# Reading the interface between a minibinder and a NifU domain

A phenylalanine stands at the start of a short helix, just after a cysteine-bearing loop. It marks the site on our target, a NifU N-terminal domain-containing protein from Thermodesulfobacteriota, which faces the two helices of a 66-residue minibinder.

Target: MVSNEQNENMENNGGDTEEKPFSAKVLHHVIEPTHLGEMDKPDGHAVITGPCGDTDEFFVRIFSSRIREIRFRPAGCFFTIAACDAVATMAEGRTVREGLRITQEAVIEYLGGLPDDHKHCALLAANTLHKALKAYIVRGTVL

Starting binder: SEEERRREIAEIKRQMRKLRKRERRAEERLARRDISPRERRRTREQLRQVRMMLRYLRARLREAEA

Folding the sequences together gives this model.
């Protein structure tokens, strides 16, 4: 009952996204988000409202060039919550540079897929984290 | 195993309780007359999503309990 008995399931992954409206990972992050909230005196902060009208807000605390704490506040659908909490989970404990490398595609892959009309939720979440990290870098760096 | 199945059933029920609470809150917001068109649209989408998730979990629960 280990993964090697499930090889045939891997063969189906590429063609079956339309029959599964959401993955177990999406469900987990909708039901049990662990990074919801705000942060007092964050080291980096950003808010972006996307073309869809959804708004994401990220707060980061940086220590030794690592993302020590991360929080978010979303205004959007449940896929927006899942995308933001996924981004926060992926970024926590990583370096600022590694956080800046989190892409829309990486978020979608981490979540096991998103419906086509909700893939923008992953992009907005990633971009808002990037903006928060860039705000930190600008504060600490003078040209 | 039977213990893994029991844990799965308990987890599904916990998830369903949380989603039913969100469903109720969304229904209550939609019943209000003072929400904005944008908030109403967002809440309708959330309600559709939570109901889809509940249908999925009900099917999993039936399968796990069989």
């Amino acid at each position: 009952m280990v993964s090697n008995e499930q090889n045939e399931n891997m063969e189906n992954n590429g063609g079956d996204t339309e029959e599964k409206p959401f993955s177990a990972k999406v469900l987990h992050h909708v039901i049990e988000p662990t990074h919801l909230g705000e942060m007092d005196k964050p080291d980096g902060h950003a808010v972006i409202t996307g073309p869809c009208g959804d708004t994401d807000e990220f707060f980061v605390r940086i220590f030794s060039s690592r993302i020590r704490e991360i929080r978010f506040r979303p205004a959007g659908c449940f896929f927006t919550i899942a995308a933001c909490d996924a981004v926060a989970t992926m970024a926590e404990g990583r370096t600022v540079r590694e956080g800046l490398r989190i892409t829309q595609e990486a978020v979608i892959e981490y979540l096991g897929g998103l419906p086509d009309d909700h893939k923008h939720c992953a992009l907005l979440a990633a971009n808002t984290l990037h903006k928060a990290l860039k705000a930190y870098i600008v504060r600490g760096t003078v040209l | 195993s039977e213990e893994e199945r029991r844990r799965e059933i308990a987890e599904i029920k916990r998830q369903m309780r949380k989603l039913r609470k969100r469903e109720r809150r969304a229904e209550e917001r939609l019943a209000r007359r003072d929400i904005s068109p944008r908030e109403r649209r967002r809440t309708r989408e959330q309600l559709r999503q939570v109901r889809m998730m509940l249908r999925y979990l009900r099917a999993r629960l039936r399968e796990a309990e069989a």

Every structure and every effect of a substitution here is inferred from computational prediction, not measured. Each candidate is made from, and compared with, the best design so far.

## Q to N at position 49

Does Q to N at position 49 make the binder–target association less stable?

Prediction: Yes, far less stable.

The binder's Q49, on helix 2, lies against target C77 and F79 and hydrogen-bonds to H118 and the F78 backbone. Asparagine keeps the amide but is one carbon shorter, perhaps too short to reach. The candidate cannot be placed reliably on the target.

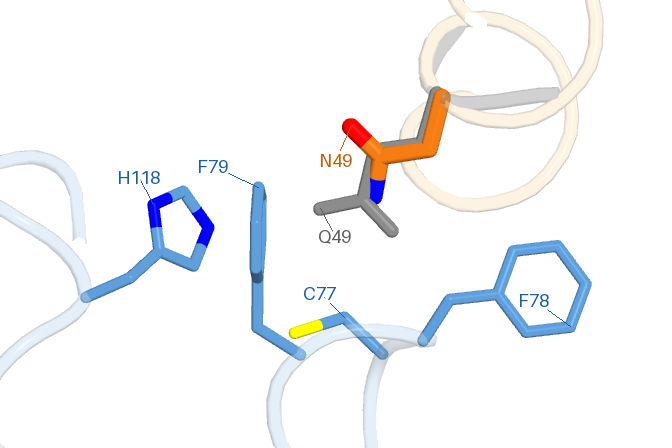
Q to N at position 49, overlaid on the earlier pose, with the old side chain gray, the new one orange, and target C77, F78, F79 and H118 blue. Each close-up shows one of several predicted models, with close polar atoms joined by dashes; a bond that most other predictions lack is treated as absent in the text.

## Q to G at position 46

By your best estimate, does Q to G at position 46 strengthen, weaken or preserve binding?

Prediction: It weakens binding greatly.

One turn earlier, binder Q46 hydrogen-bonds to the backbone of target G76 and rests on F78. Glycine removes the side chain and tends to loosen helices; either could explain why no dependable complex emerges.

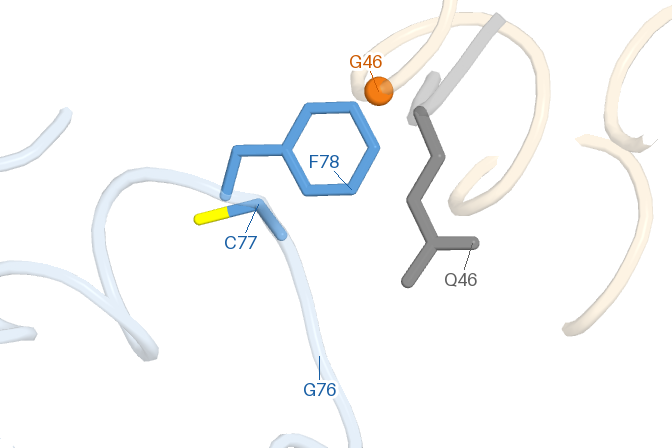
Q to G at position 46, beside target G76, C77 and F78.

## Q to K at position 49

How does Q to K at position 49 look for binding?

Prediction: Very poor; binding deteriorates sharply.

Lysine has ample length, but it replaces a neutral amide with a charged group that can only donate hydrogen bonds. That probably suits target F78 and H118 badly, though the modelled arrangement is too uncertain to inspect.

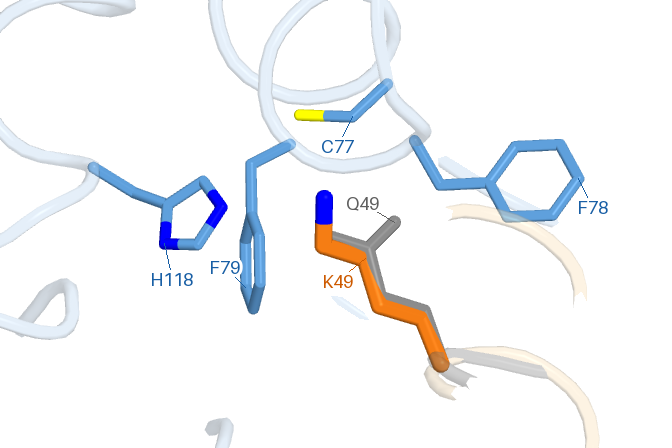
Q to K at position 49, overlaid on the earlier pose, with target C77, F78, F79 and H118.

## L to D at position 19

Does L to D at position 19 reduce the binder's affinity?

Prediction: Yes, affinity seems to fall steeply.

Binder L19, on helix 1, makes a hydrophobic contact with target I31. Aspartate would put a charge against that oily side chain, a likely reason the binder finds no convincing position.

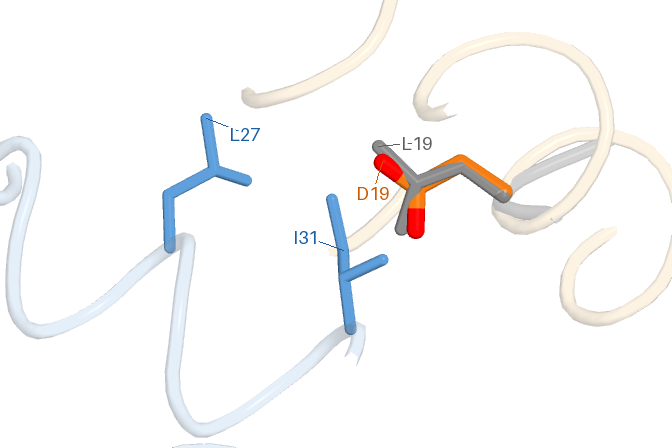
L to D at position 19, overlaid on the earlier pose, with target L27 and I31.

## L to F at position 57

Is L to F at position 57 an improvement or a regression?

Prediction: A large regression in binding.

Binder L57, late in helix 2, leans on target L27. Phenylalanine is hydrophobic too, so its bulk or flat shape may be the trouble. Without a trustworthy placement, that remains a guess.

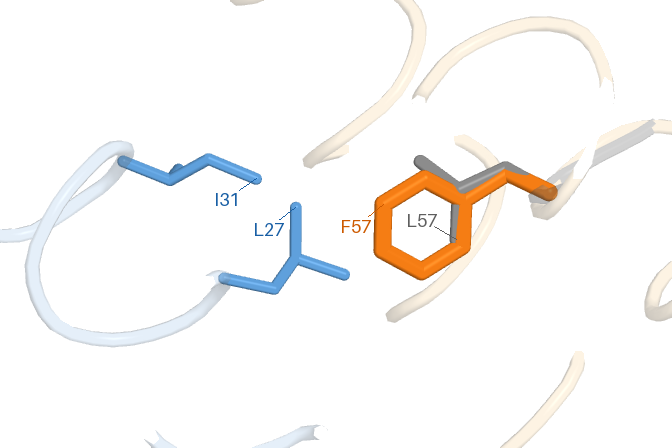
L to F at position 57, overlaid on the earlier pose, with target L27 and I31.

## Q to V at position 49

Does Q to V at position 49 destabilize the association?

Prediction: Yes, severely.

Valine's short, nonpolar side chain cannot reproduce glutamine's hydrogen bonds to target F78 and H118. The docking becomes uncertain, plausibly for that reason.

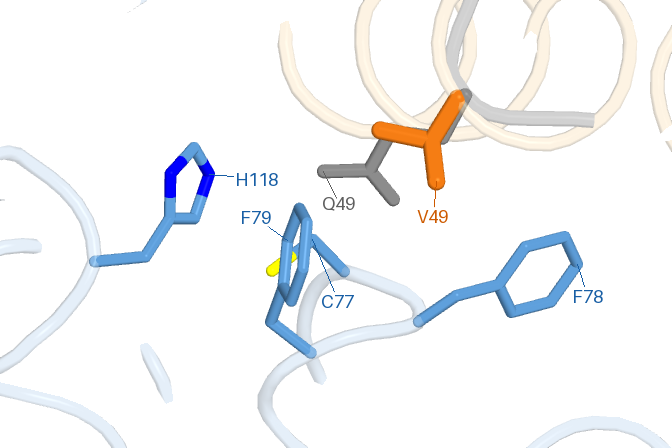
Q to V at position 49, among target C77, F78, F79 and H118.

## R to K at position 22, Q to F at position 49

Would you estimate that R to K at position 22, with Q to F at position 49, strengthens, weakens or preserves binding?

Prediction: The pair weakens it.

Binder R22, on helix 1, touches target F78 and hydrogen-bonds to the V30 and I31 backbone. Lysine keeps the charge with less reach, while phenylalanine discards the amide at 49. No reliable complex forms, and we cannot divide the blame.

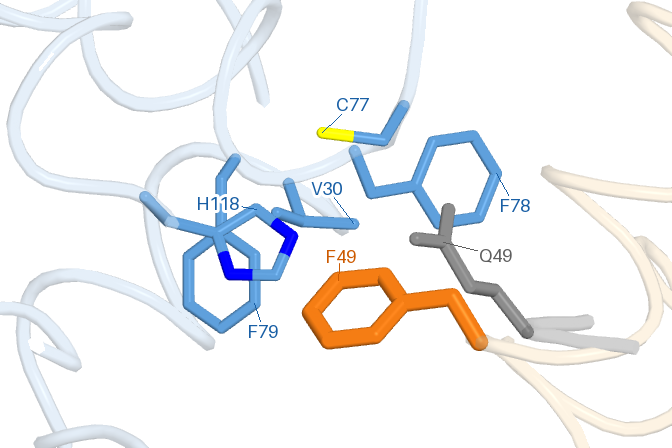
Q to F at position 49, with target V30, C77, F78, F79 and H118.

## Q to N at position 46

How does Q to N at position 46 look?

Prediction: Poor; binding deteriorates.

The shorter N46 only grazes target G76, C77 and F78, and the hydrogen bond to G76 disappears. Binder M52 and M53 pick up F79 and F78, respectively, but R42 leaves A75 and G76, and E45 loses its packing against C77. Reach appears to matter here.

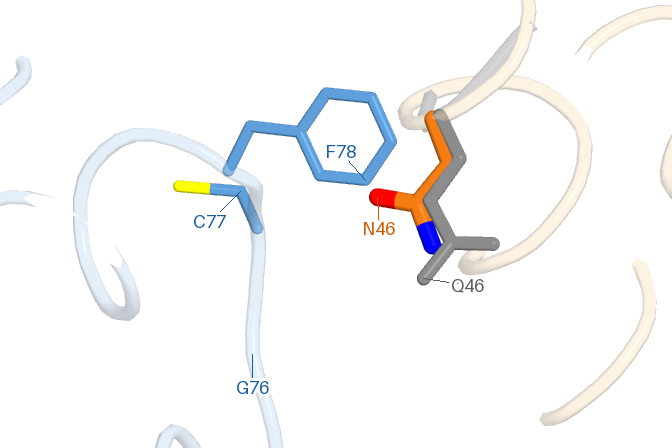
Q to N at position 46, the old binder overlaid on the new pose, with target G76, C77 and F78.

## Q to L at position 15, Q to E at position 49

Does Q to L at position 15, with Q to E at position 49, reduce affinity?

Prediction: Yes, affinity seems to decrease.

Binder Q15, on helix 1, lies against target I31, a reasonable neighbor for leucine. Glutamate has glutamine's shape but is charged and cannot donate a hydrogen bond. The binding geometry is unresolved, and neither substitution is isolated.

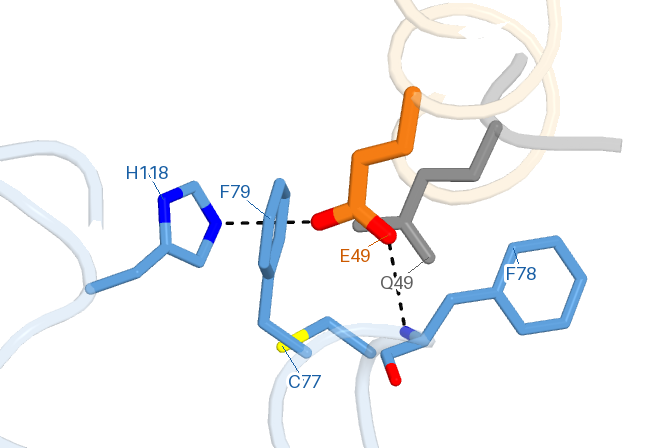
Q to E at position 49, with target C77, F78, F79 and H118.

## R to I at position 42

Is R to I at position 42 an improvement or a regression?

Prediction: A large improvement in binding, and we carry it forward.

Both side chains, on helix 2, contact target A75 and G76, but compact, nonpolar isoleucine may suit these small residues better. The binder also shifts: its R38 now hydrogen-bonds to target T55 and the G53 backbone, and its Q46 meets C77. The benefit may come partly from this repositioning.

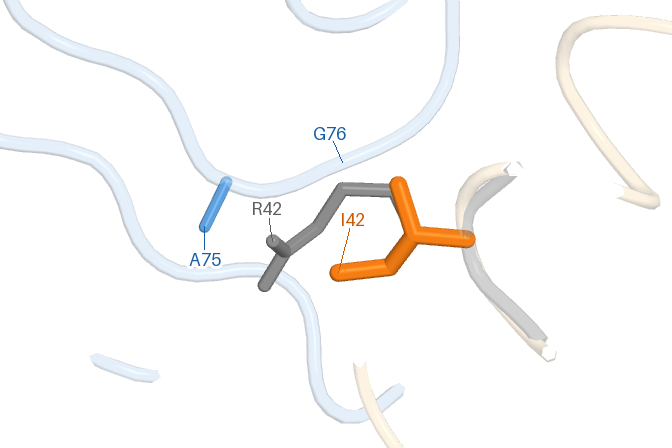
R to I at position 42, the old binder overlaid on the new pose, with target A75 and G76.

## T to A at position 43, Q to R at position 46

Does T to A at position 43, with Q to R at position 46, make the association less stable?

Prediction: No, it becomes more stable, and both substitutions stay.

Binder position 43 has no lasting target contact either way. R46 keeps glutamine's hydrogen bond to the target G76 backbone and its packing against C77 and F78. These unchanged contacts do not explain the gain; alanine's preference for helices and arginine's length are both possible contributors.

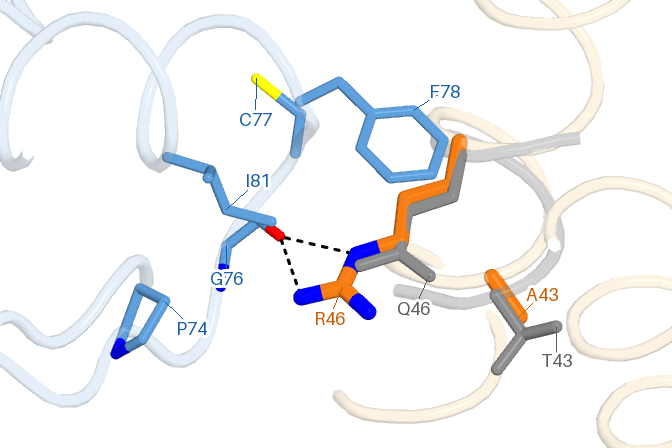
Q to R at position 46 and T to A at position 43, with target P74, G76, C77, F78 and I81.

## R to F at position 22, M to F at position 53

What is your estimate for R to F at position 22, with M to F at position 53: stronger, weaker or preserved binding?

Prediction: Stronger, so this becomes the best design so far.

The binder's new F22 gives up arginine's backbone hydrogen bonds and its I31 contact, settling against target V30 and F78. On helix 2, F53 keeps methionine's contacts with target F22, L27 and V30 and adds F78. Together the rings plausibly cover this hydrophobic patch better. Elsewhere, binder R38 nestles against G53 and R41 hydrogen-bonds to the C52 backbone, while E45 loses its bond to H118.

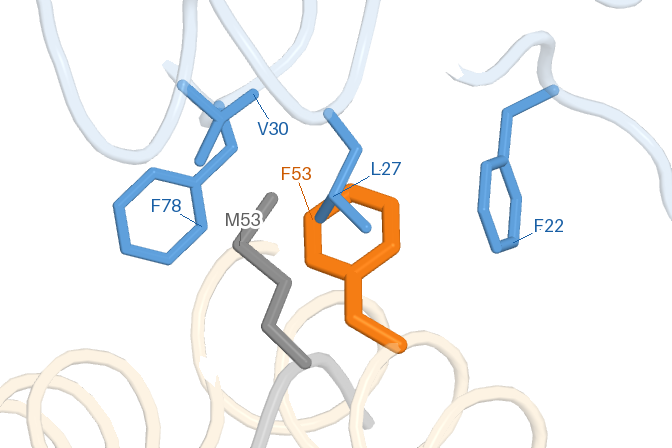
M to F at position 53, with target F22, L27, V30 and F78.

## R to K at position 41

How does R to K at position 41 look?

Prediction: Unremarkable, with binding about unchanged; R41 stays.

Binder R41, on helix 2, hydrogen-bonds to the target C52 backbone and forms a salt bridge with D54. Lysine merely brushes C52, so those polar links appear dispensable.

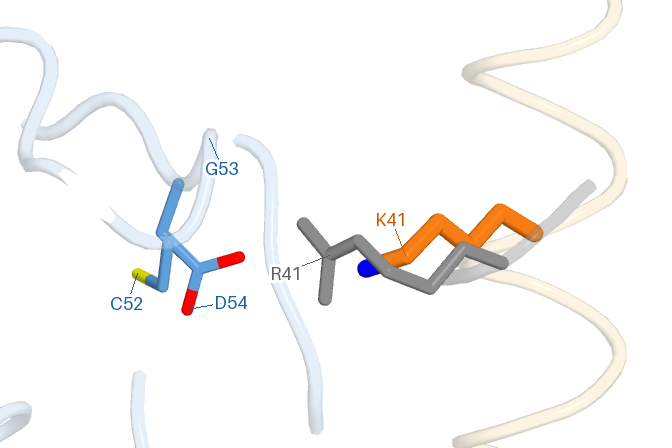
R to K at position 41, near target C52, G53 and D54.

## R to T at position 46, R to H at position 48

Does R to T at position 46, with R to H at position 48, reduce affinity?

Prediction: Yes, it seems to drop sharply.

T46 loses the bond to target G76 and hardly reaches C77 and F78. Binder position 48 loses only a faint touch on H118. Binder L19 and V50 gain hydrophobic contacts, but M52, F53 and Y56 lose F79, V30 and F22, respectively. Shortening 46 is the likelier cause, given glycine and asparagine there, though it is not isolated.

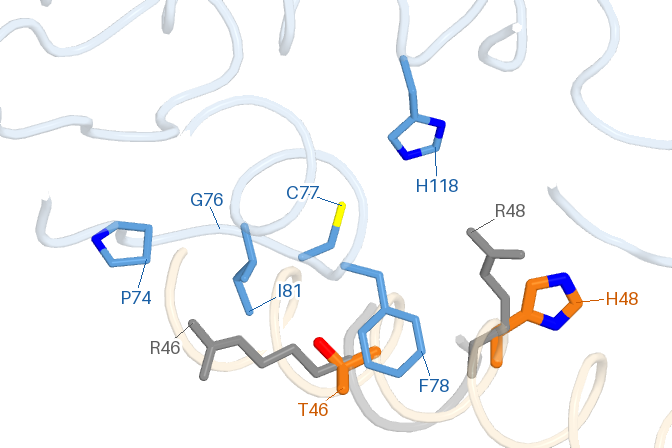
R to T at position 46 and R to H at position 48, with target P74, G76, C77, F78, I81 and H118.

## F to I at position 53

Is F to I at position 53 an improvement or a regression?

Prediction: A large regression in binding.

Isoleucine still meets target F22 and L27 but misses V30 and F78. Binder R38, M52 and Y56 also lose packing against G53, F79 and F22, respectively. The ring apparently spans a patch that isoleucine cannot.

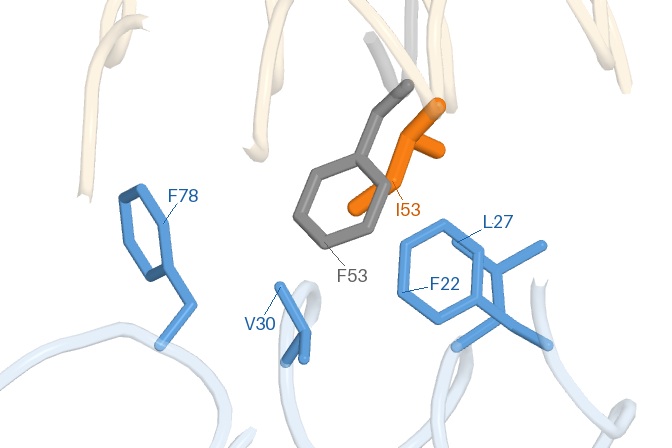
F to I at position 53, with target F22, L27, V30 and F78.

## F to L at position 53

Does F to L at position 53 make the association less stable?

Prediction: Yes, though less drastically than isoleucine.

Leucine keeps and loses the same contacts, so these do not explain the difference. It may simply sit more comfortably in a helix.

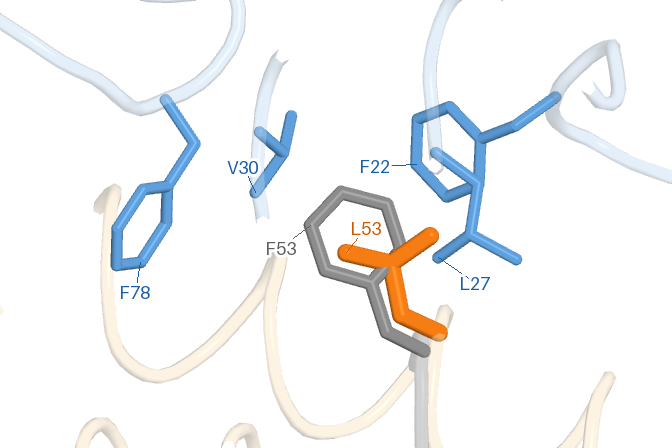
F to L at position 53, with target F22, L27, V30 and F78.

## R to Q at position 38, V to A at position 50

Do you estimate that R to Q at position 38, with V to A at position 50, strengthens, weakens or preserves binding?

Prediction: The pair roughly preserves it and is not adopted.

Binder Q38 keeps the hydrogen bond to the target G53 backbone but loses the packing there and the bond to T55. Position 50 only skims F78 with either side chain. Both positions seem to have some latitude.

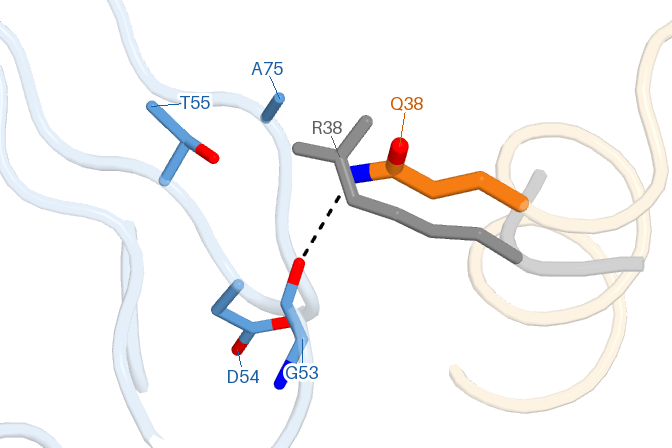
R to Q at position 38, with target G53, D54, T55 and A75.

## What this target wants

The best design overall carries F22, I42, A43, R46 and F53. It is predicted to bind far better than the start, with a confidently modelled interface.

Final binder: SEEERRREIAEIKRQMRKLRKFERRAEERLARRDISPRERRIARERLRQVRMFLRYLRARLREAEA

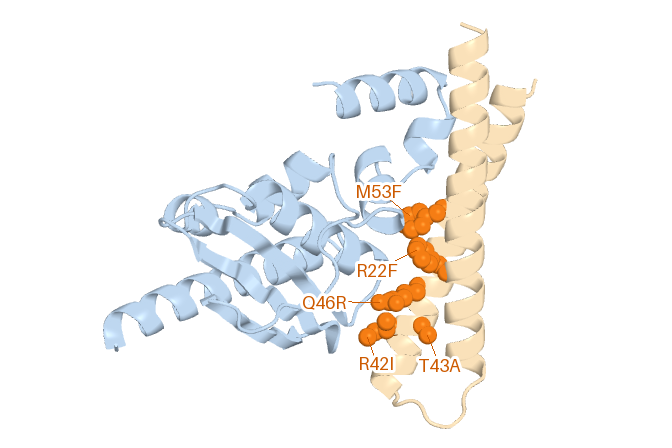
The final complex, target pale blue and binder pale orange, with side chains that differ from the start as orange spheres.

Around target F78, the predictions favor precise polar contacts: glutamine at binder position 49, for the F78 backbone and H118, and a long hydrogen-bond donor at 46, for the G76 backbone. Beside these, they favor hydrophobic cover: isoleucine at 42 against G76, and phenylalanine at 53 across target F22, L27, V30 and F78. The ring at binder position 22 fits this picture, although it was never tested alone. Leucines at 19 and 57 meet target I31 and L27, while binder positions 38, 41 and 50 appear more forgiving.

The predictions argue against replacing Q49, shortening 46, putting aspartate at 19 or a ring at 57, and trading the ring at 53 for a branched aliphatic side chain.